The starting design is a nanobody of 112 residues set against an SseB protein N-terminal domain-containing protein from Actinomycetes. Structures and outcomes alike are computed, with every effect resting on how a predictive model rates the interface rather than on a measurement.

The target sequence is: MTAAPDVQPAMDAYQAAQGDETYDNVLRLLVKADLLVVIDPDGDGNAPTHIRNGRGERVALAFTDSTRLVAFYEGRAVDVQQRPAADVLALVAKEYDVLIIDAQHPSSFATTPEWIRGVLDEAQ

The starting nanobody is: EVQLVESGGGLVQAGGSLRLSCVASGINLNANALAWYRQPPGNERDWVATIIGRKIDYADSVKGRFTVSRDNAKNTLYLQMNSLEPEDTATYYCWDLNMFIWGQGTLVTVSS

Predicted complex (target, then binder):
């Protein structure tokens, strides 16, 4: 049985040495991983929740583990699902403007539909 | 304890230049998604620019005149503002998208 890769070391490496190579490595591992998402209570039951930034963009939130998710929501009751990150990435590329993974954690990672579509195309 | 501190604002004549700095403490900015916003007197905050990874996007009103950069060794985000106009008068804020934190702002006044 092959476990989904742990993307946290790659996210740590990108934070430590920001660059195109470390950024692309996060995306490369991410497409093979799982993410936790909080489901938007006003959606159709499958859409990750979002926030809006000062530009009015839809910012999707996802988490690499439950500890970081719980820290962000500080005990609020939320509806959590684990999903293949590739599915989350495909949805974000289509319907959101930004994805933040592990928001408010020092090793957080942010990406956009342009970058996501690039990595999904490369994986073909 | 996590702070963003903007500096470099001041009074400048139209056509002039300023470089704003945003220095972080308690977090590492190197890899975070970052943005500049500005708030003109009596108005809401307007988006100026965003840097995510290697991609930098600018509001149309500043494109070609403003440049974002970062200095990883100094944990600092910069906004180089050239060809300043009176309409650029505002308090400028940096924003860390990953951490959801704002700086306190630095005032830029552009006189005719």
């Amino acid at each position: 049985m092959t476990a989904a890769p742990d993307v946290q070391p790659a996210m740590d490496a990108y934070q430590a040495a920001q660059g195109d190579e470390t950024y692309d490595n996060v995306l490369r591992l991410l497409v093979k991983a799982d993410l936790l998402v909080v489901i938007d209570p006003d959606g159709d039951g499958n859409a990750p929740t979002h926030i809006r930034n000062g530009r009015g963009e839809r910012v999707a939130l996802a988490f690499t583990d439950s500890t970081r998710l719980v820290a962000f929501y500080e005990g609020r009751a939320v509806d959590v699902q684990q999903r293949p990150a590739a599915d989350v990435l495909a949805l974000v590329a289509k319907e959101y403007d930004v994805l933040i993974i592990d928001a408010q954690h020092p090793s957080s990672f942010a990406t956009t539909p342009e970058w996501i579509r690039g990595v999904l195309d490369e994986a073909q | 304890e996590v702070q963003l501190v903007e500096s470099g604002g001041g009074l400048v004549q139209a056509g002039g230049s300023l470089r704003l700095s945003c220095v972080a403490s308690g977090i590492n900015l190197n890899a975070n998604a970052l943005a500049w916003y500005r708030q003109p007197p009596g108005n809401e905050r307007d988006w100026v620019a965003t840097i995510i990874g290697r991609k930098i996007d600018y509001a149309d009103s500043v494109k070609g005149r403003f440049t974002v950069s970062r200095d990883n060794a100094k944990n600092t985000l910069y906004l180089q503002m050239n060809s300043l106009e009176p309409e650029d008068t505002a308090t400028y804020y940096c924003w860390d998208l990953n951490m959801f934190i704002w700086g306190q702002g630095t005032l830029v006044t552009v006189s005719s």

Numbering is sequential along each chain rather than following an antibody scheme. In CDR1, N30, A31 and N32 meet a target helix and loop bearing Y14, Q15 and Q18. In CDR2, I52 rests on the target's A110 and T112, while R54 and K55 pair with its acidic D20, D24 and E114. In CDR3, N98 and M99 engage the target loop around Q104 and S108, and F100 lies against a largely nonpolar patch. Framework residues Y37 and W47 cover the target's G54 and R55. Each round edits the incumbent, the best design so far, and edits always name binder residues.

## Round 1: M99E

M99, in CDR3, packs against the target's Q104. With glutamate there, predicted affinity decreases sharply. The model finds no reliable pose, so new contacts cannot be read, but a charge may be costly to bury where a nonpolar chain lay.

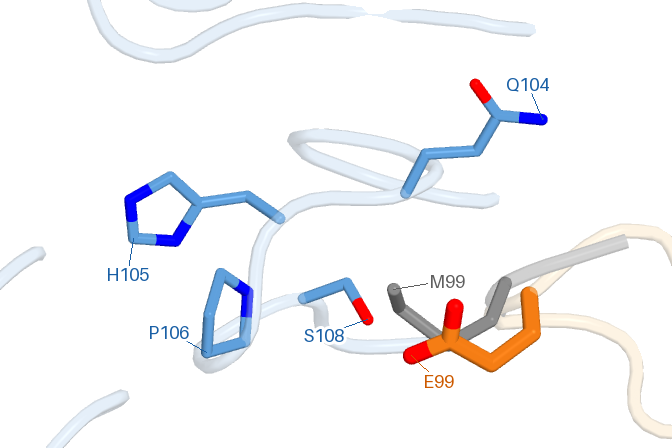
M99E near target Q104, H105 and P106, with the old side chain gray, the new one orange and target residues blue. The close-ups each come from a single predicted structure, whose polar contacts are dashed; a bond that most other predictions lack is treated as absent in the text.

## Round 2: A31F

A31, in CDR1, sits against the target's Y14, Q15 and Q18. Phenylalanine brings a decrease in predicted affinity. The ring meets the same residues, while the binder's Y37 stops packing on target G54, suggesting that the bulk shifts the nanobody without finding new partners.

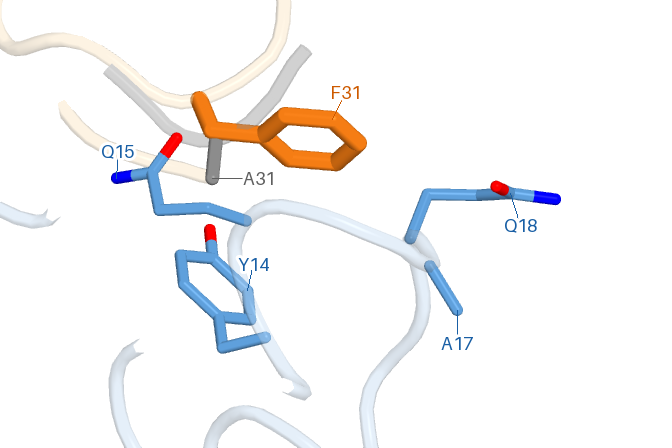
A31F beside target Y14, Q15 and Q18.

## Round 3: N98H

N98, in CDR3, pairs backbone to backbone with the target's Q104 and hydrogen bonds to both the backbone and side chain of S108. Predicted affinity decreases with histidine. Those bonds survive and the ring reaches target F109 and A110, but the binder's A31 loses its packing on Y14 and Q15. The larger side chain may be accommodated at the expense of CDR1.

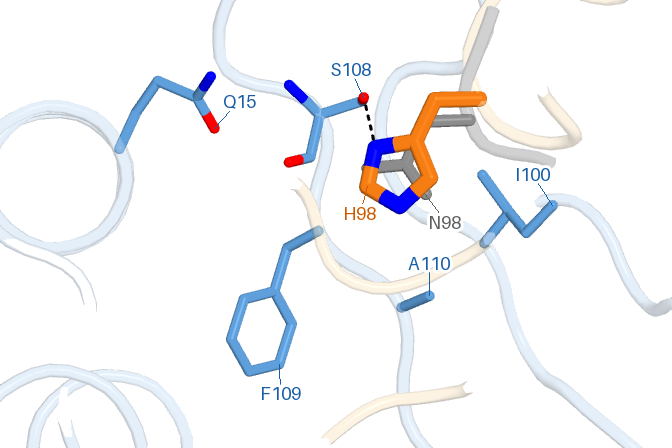
N98H with target S108, F109 and A110.

## Round 4: N30D/L97N/N98S

These edits replace N30, which rests on the target's Q18, L97, which grazes its I100, and N98, the partner of Q104 and S108. Together they cause a large decrease in predicted affinity. No dependable pose emerges, and the loss cannot be assigned to any one edit.

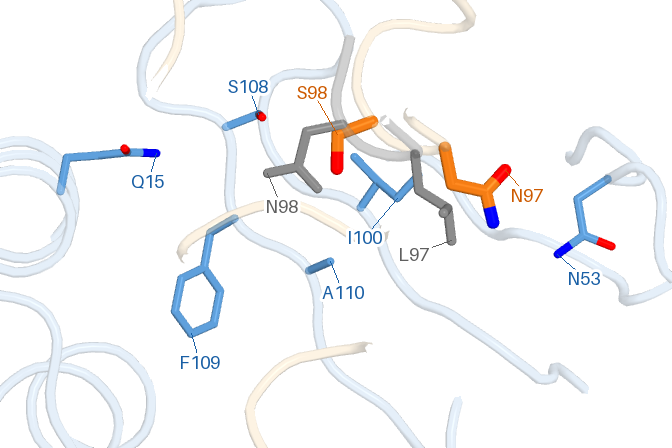
N98S and L97N near target N53, I100 and S108.

## Round 5: N98Y

Tyrosine now replaces the asparagine bonded to the target's Q104 and S108. Predicted affinity decreases, and the binding pose becomes uncertain. A large ring plausibly fits poorly where the two backbones approach so closely.

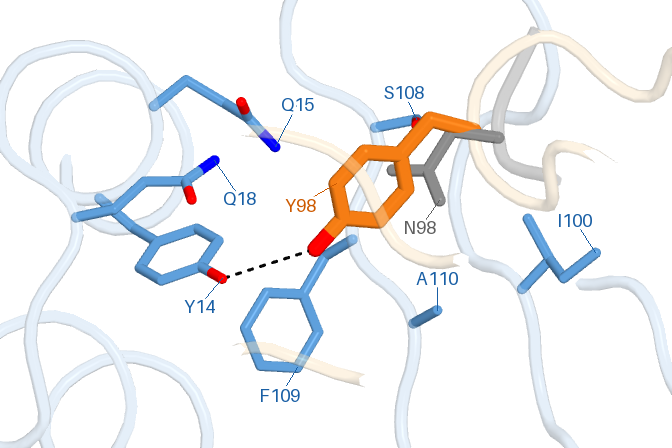
N98Y near target S108, F109 and A110.

## Round 6: L97Y

L97, in CDR3, makes only marginal contact with the target's I100. Predicted affinity increases with tyrosine, and this design becomes the incumbent. Y97 packs against target E57 and hydrogen bonds to it. This partly polar surface may suit a side chain with a polar group better than leucine, although the particular bond need not be the cause.

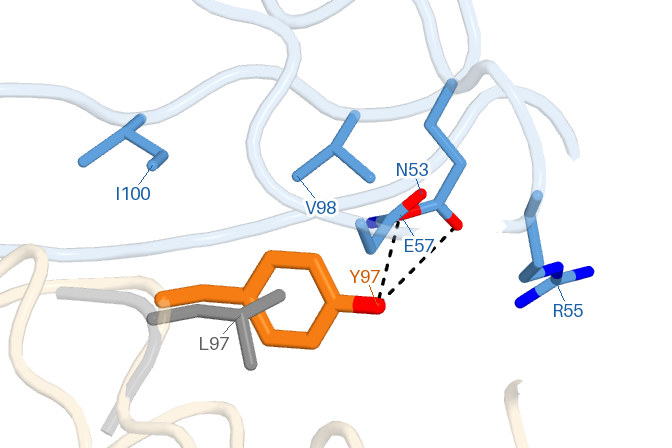
L97Y among target N53, E57, V98 and I100.

## Round 7: A31V/I52A/N98R

All three CDRs change, at A31 against the target's Y14 and Q15, I52 against T112, and N98 against Q104 and S108. The decrease in predicted affinity is large, and the model cannot place the nanobody with confidence. Crowding at position 98 would fit the earlier rounds, but the other edits may contribute.

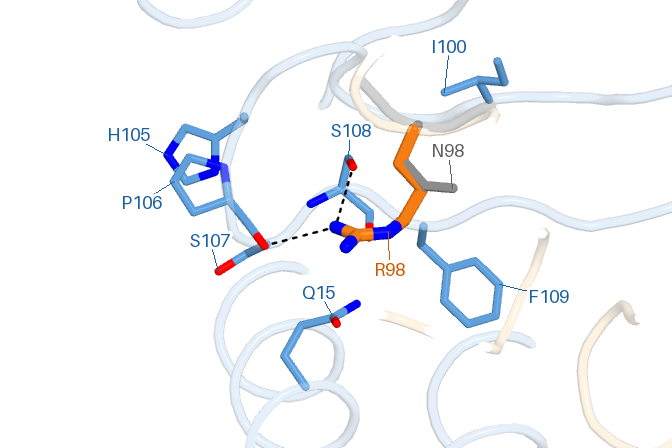
N98R near target H105, P106 and S108.

## Round 8: N30Y/A33Q/Y97N

In the incumbent, N30 packs on the target's Q18, A33 brushes A110, and Y97 bonds to E57. The combination decreases predicted affinity. Y30 reaches target Y14, G19 and D20, Q33 meets V98, and N97 makes only faint contacts. Meanwhile the binder's N98 loses its bond to the S108 backbone, and F100 leaves target L61 and I100. The CDR1 gains may come at the cost of CDR3 seating, though no edit is isolated.

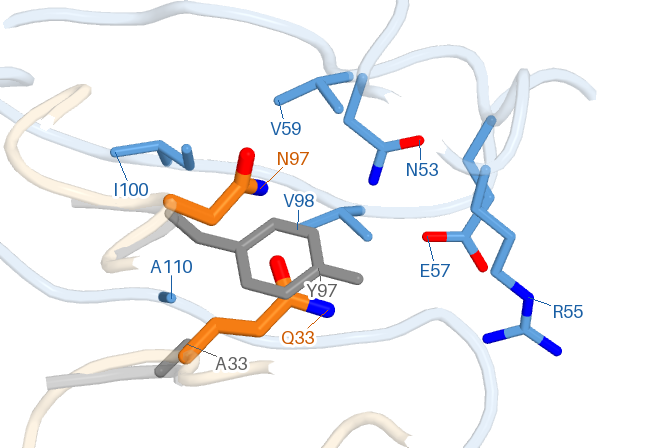
Y97N and A33Q near target E57, V98 and A110.

## Round 9: G53L/W95N/Y97P

G53, in CDR2, lies just within reach of the target's Y14, Y23 and W115. W95 has no consistent target contact, and Y97 bonds to E57. Predicted affinity decreases steeply, leaving no trustworthy pose. Proline or the loss of tryptophan could distort CDR3, but their effects cannot be separated from that of leucine.

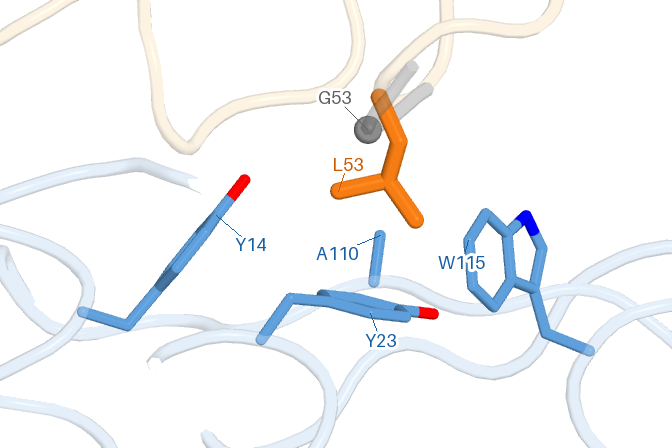
G53L facing target Y14, Y23 and W115.

## Round 10: F100E

F100, in CDR3, rests on the target's L61, I100 and A103. Glutamate decreases predicted affinity. It touches only target F72, and the binder's N28 and M99 lose hydrogen bonds to Q15 and Q104, respectively. A carboxylate is probably a poor substitute for a ring on this hydrophobic patch.

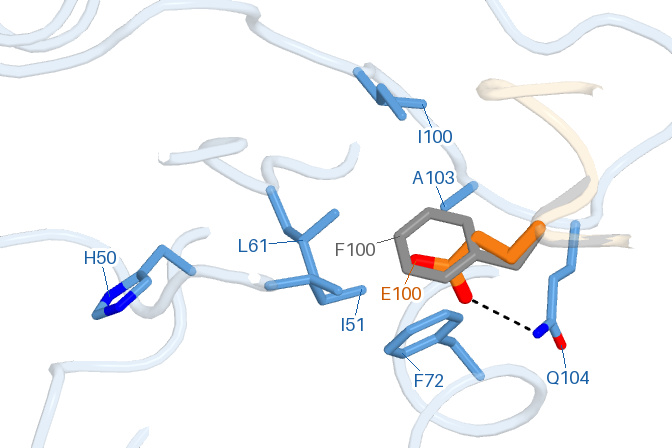
F100E near target L61, F72, I100 and A103.

## Round 11: G53H

Histidine replaces the glycine that scarcely reaches the target's Y14, Y23 and W115. The result is a large increase in predicted affinity, and G53H joins L97Y in the incumbent. H53 packs against all of these rings and G19, and hydrogen bonds to target Y14 and D20. It appears to fill a vacant aromatic pocket while satisfying the polar groups at its rim, outweighing the loss of the bonds from CDR1 to target Q15.

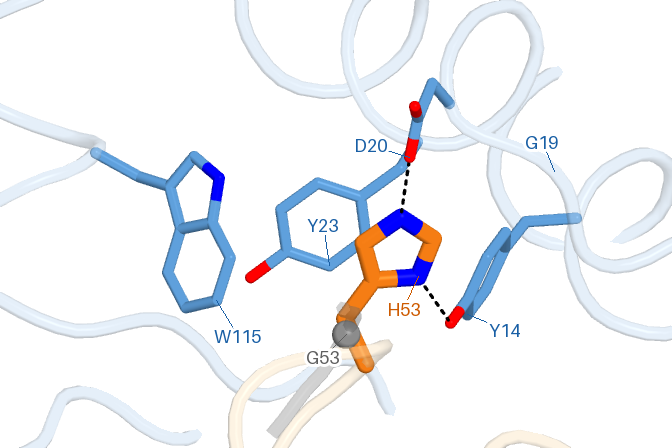
G53H among target Y14, G19, D20, Y23 and W115.

## Round 12: A31N

Asparagine replaces the alanine lying against the target's Y14, Q15 and Q18. Predicted affinity is essentially unchanged, so the incumbent stays. N31 keeps that packing and bonds to the backbone of Y14 and Q15, while the binder's F100 loses contact with target I100. A modest polar side chain seems to be tolerated without net benefit.

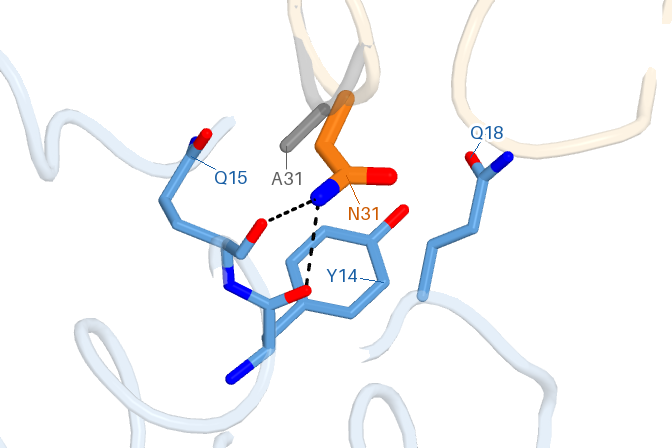
A31N beside target Y14, Q15 and Q18.

## Round 13: Y97H

Y97 bonds to the target's E57 and here packs on its V98. With histidine, predicted affinity holds about steady, and the edit is not kept. H97 bonds to target N53 instead, suggesting that this surface offers interchangeable polar partners.

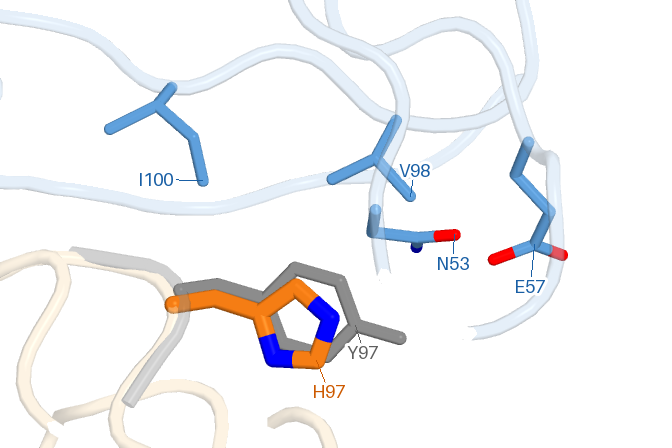
Y97H near target N53, E57 and V98.

## Round 14: N98T

N98 lies against the target's S108 and bonds to the backbone of both S108 and Q104. Threonine leads to a decrease in predicted affinity. The pairing with Q104 remains, but the S108 bond disappears, as does the bond from the binder's M99 to Q104. With larger residues also faring worse, asparagine seems to offer the appropriate combination of reach and shape.

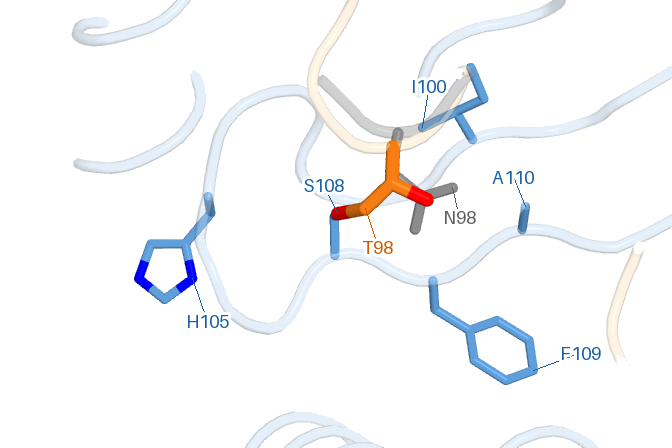
N98T near target H105, S108 and F109.

## Round 15: R54P

R54, in CDR2, forms a salt bridge with the target's D20. Predicted affinity decreases when proline takes its place. P54 packs on target W115, but the bridge is gone and the neighbouring H53 loses its bond to target Y14. Both the missing charge and a more constrained backbone are likely contributors.

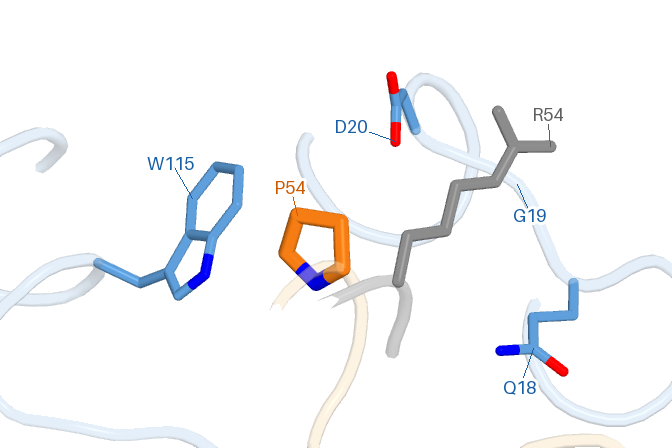
R54P near target D20 and W115.

## Round 16: N30G/N32H/L34M

Within CDR1, N30 now only skims the target's Q18, N32 skims Q15 and S108, and L34 makes no lasting contact. Predicted affinity increases, and all three edits pass into the incumbent. H32 bonds to the backbone of target P106, whereas G30 makes little contact and M34 no steady one. The binder's N28, N72 and N98 gain bonds to target Q15, Q18 and S108, respectively. The loop may settle more favorably, but credit belongs to the set.

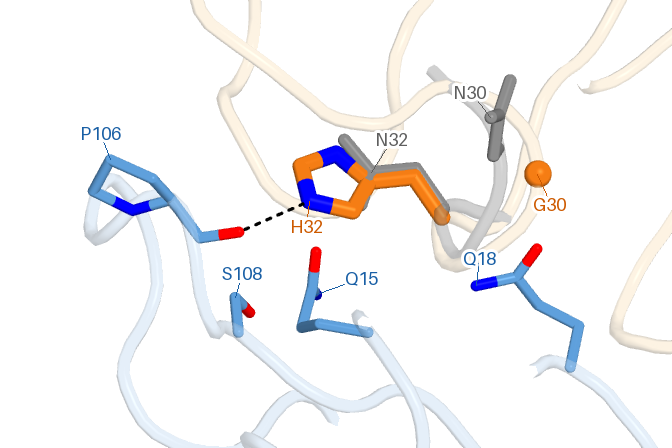
N32H and N30G near target Q15, Q18, P106 and S108.

## Round 17: N28Y

N28, in CDR1, hydrogen bonds to the backbone of the target's Q15. Tyrosine leaves predicted affinity much as it was and is not adopted. The ring packs against Q15, apparently trading a polar contact for packing of similar worth.

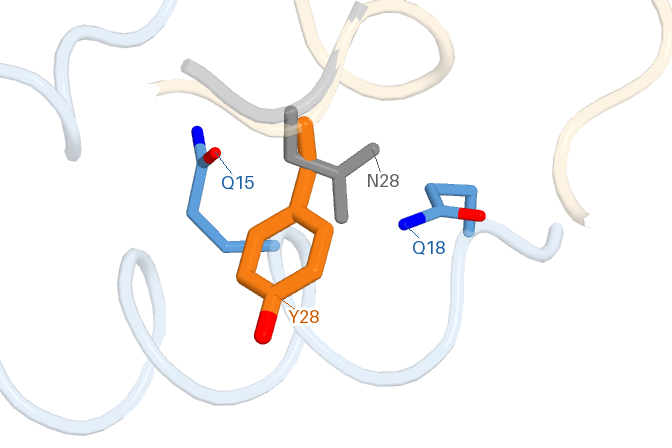
N28Y beside target Q15 and Q18.

## Round 18: I27M/A31W/M99Y

I27 rests on the target's P106, A31 on Y14, Q15 and Q18, and M99 on Q104 and H105. Predicted affinity decreases for the combination. W31 and Y99 retain their predecessors' partners, but M27 loses steady contact, and the binder's N28 and H32 lose their bonds to target Q15 and P106. Bulk at position 31 may unsettle CDR1, in keeping with A31F, though the edits are confounded.

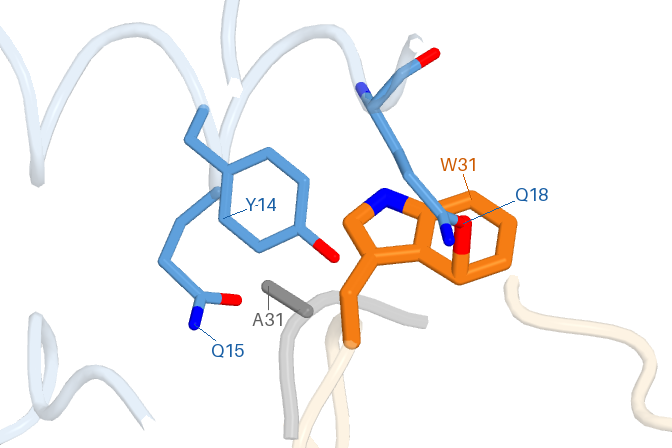
A31W beside target Y14, Q15 and Q18.

## Round 19: Y97N

Y97, which bonds to the target's E57 and packs on E57 and V98, now becomes asparagine with no accompanying edit. There is no appreciable change in predicted affinity, and the incumbent stands. N97 only grazes target N53 and I100, while the binder's D57 gains a salt bridge with target R55. The bond to E57 therefore seems dispensable in this background, and the contacts do not fully explain the earlier advantage over leucine.

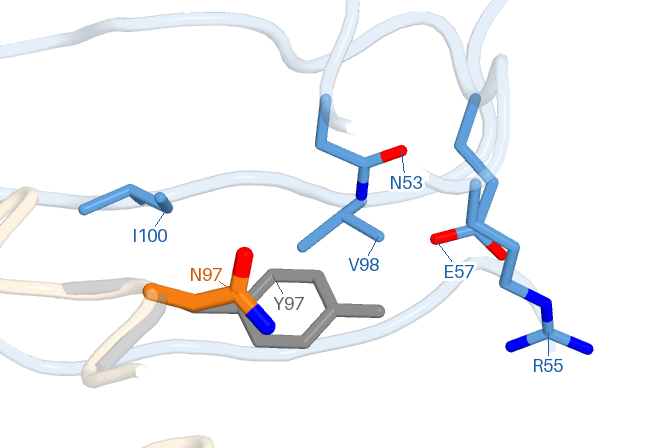
Y97N near target N53, E57 and I100.

## The final design and its interface

The best design overall carries N30G/N32H/L34M/G53H/L97Y. Its predicted affinity is far higher than that of the start, and its interface is modelled with confidence.

Its sequence is: EVQLVESGGGLVQAGGSLRLSCVASGINLGAHAMAWYRQPPGNERDWVATIIHRKIDYADSVKGRFTVSRDNAKNTLYLQMNSLEPEDTATYYCWDYNMFIWGQGTLVTVSS

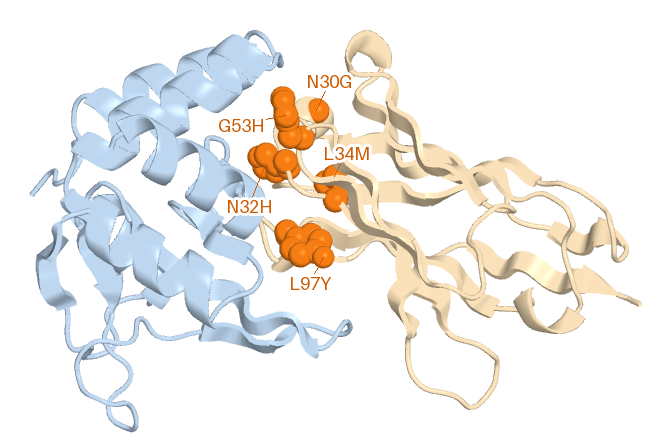
The final complex, with the target pale blue, the binder pale orange and side chains that differ from the start as orange spheres.

The predictions favor, above all, histidine at binder position 53, where a polar ring fills the space between the target's Y14, Y23 and W115 and bonds to D20. Beside it, R54 supplies a positive charge for D20, and K55, never varied, does the same for E114. In CDR3 they favor asparagine at 98 for the target's Q104–S108 loop, with nonpolar M99 alongside and aromatic F100 on the target's I51, L61 and I100. Position 97 is more permissive, with polar tyrosine, histidine and asparagine performing comparably. In CDR1, a small or modest side chain suits position 31, and G30, H32 and M34 are supported as a group.

The changes to avoid, by these predictions, are acidic residues at 99 or 100, proline at 54, large rings at 31 and replacement of N98. Added contacts help most where they fill vacant space while leaving the rest of the interface largely seated.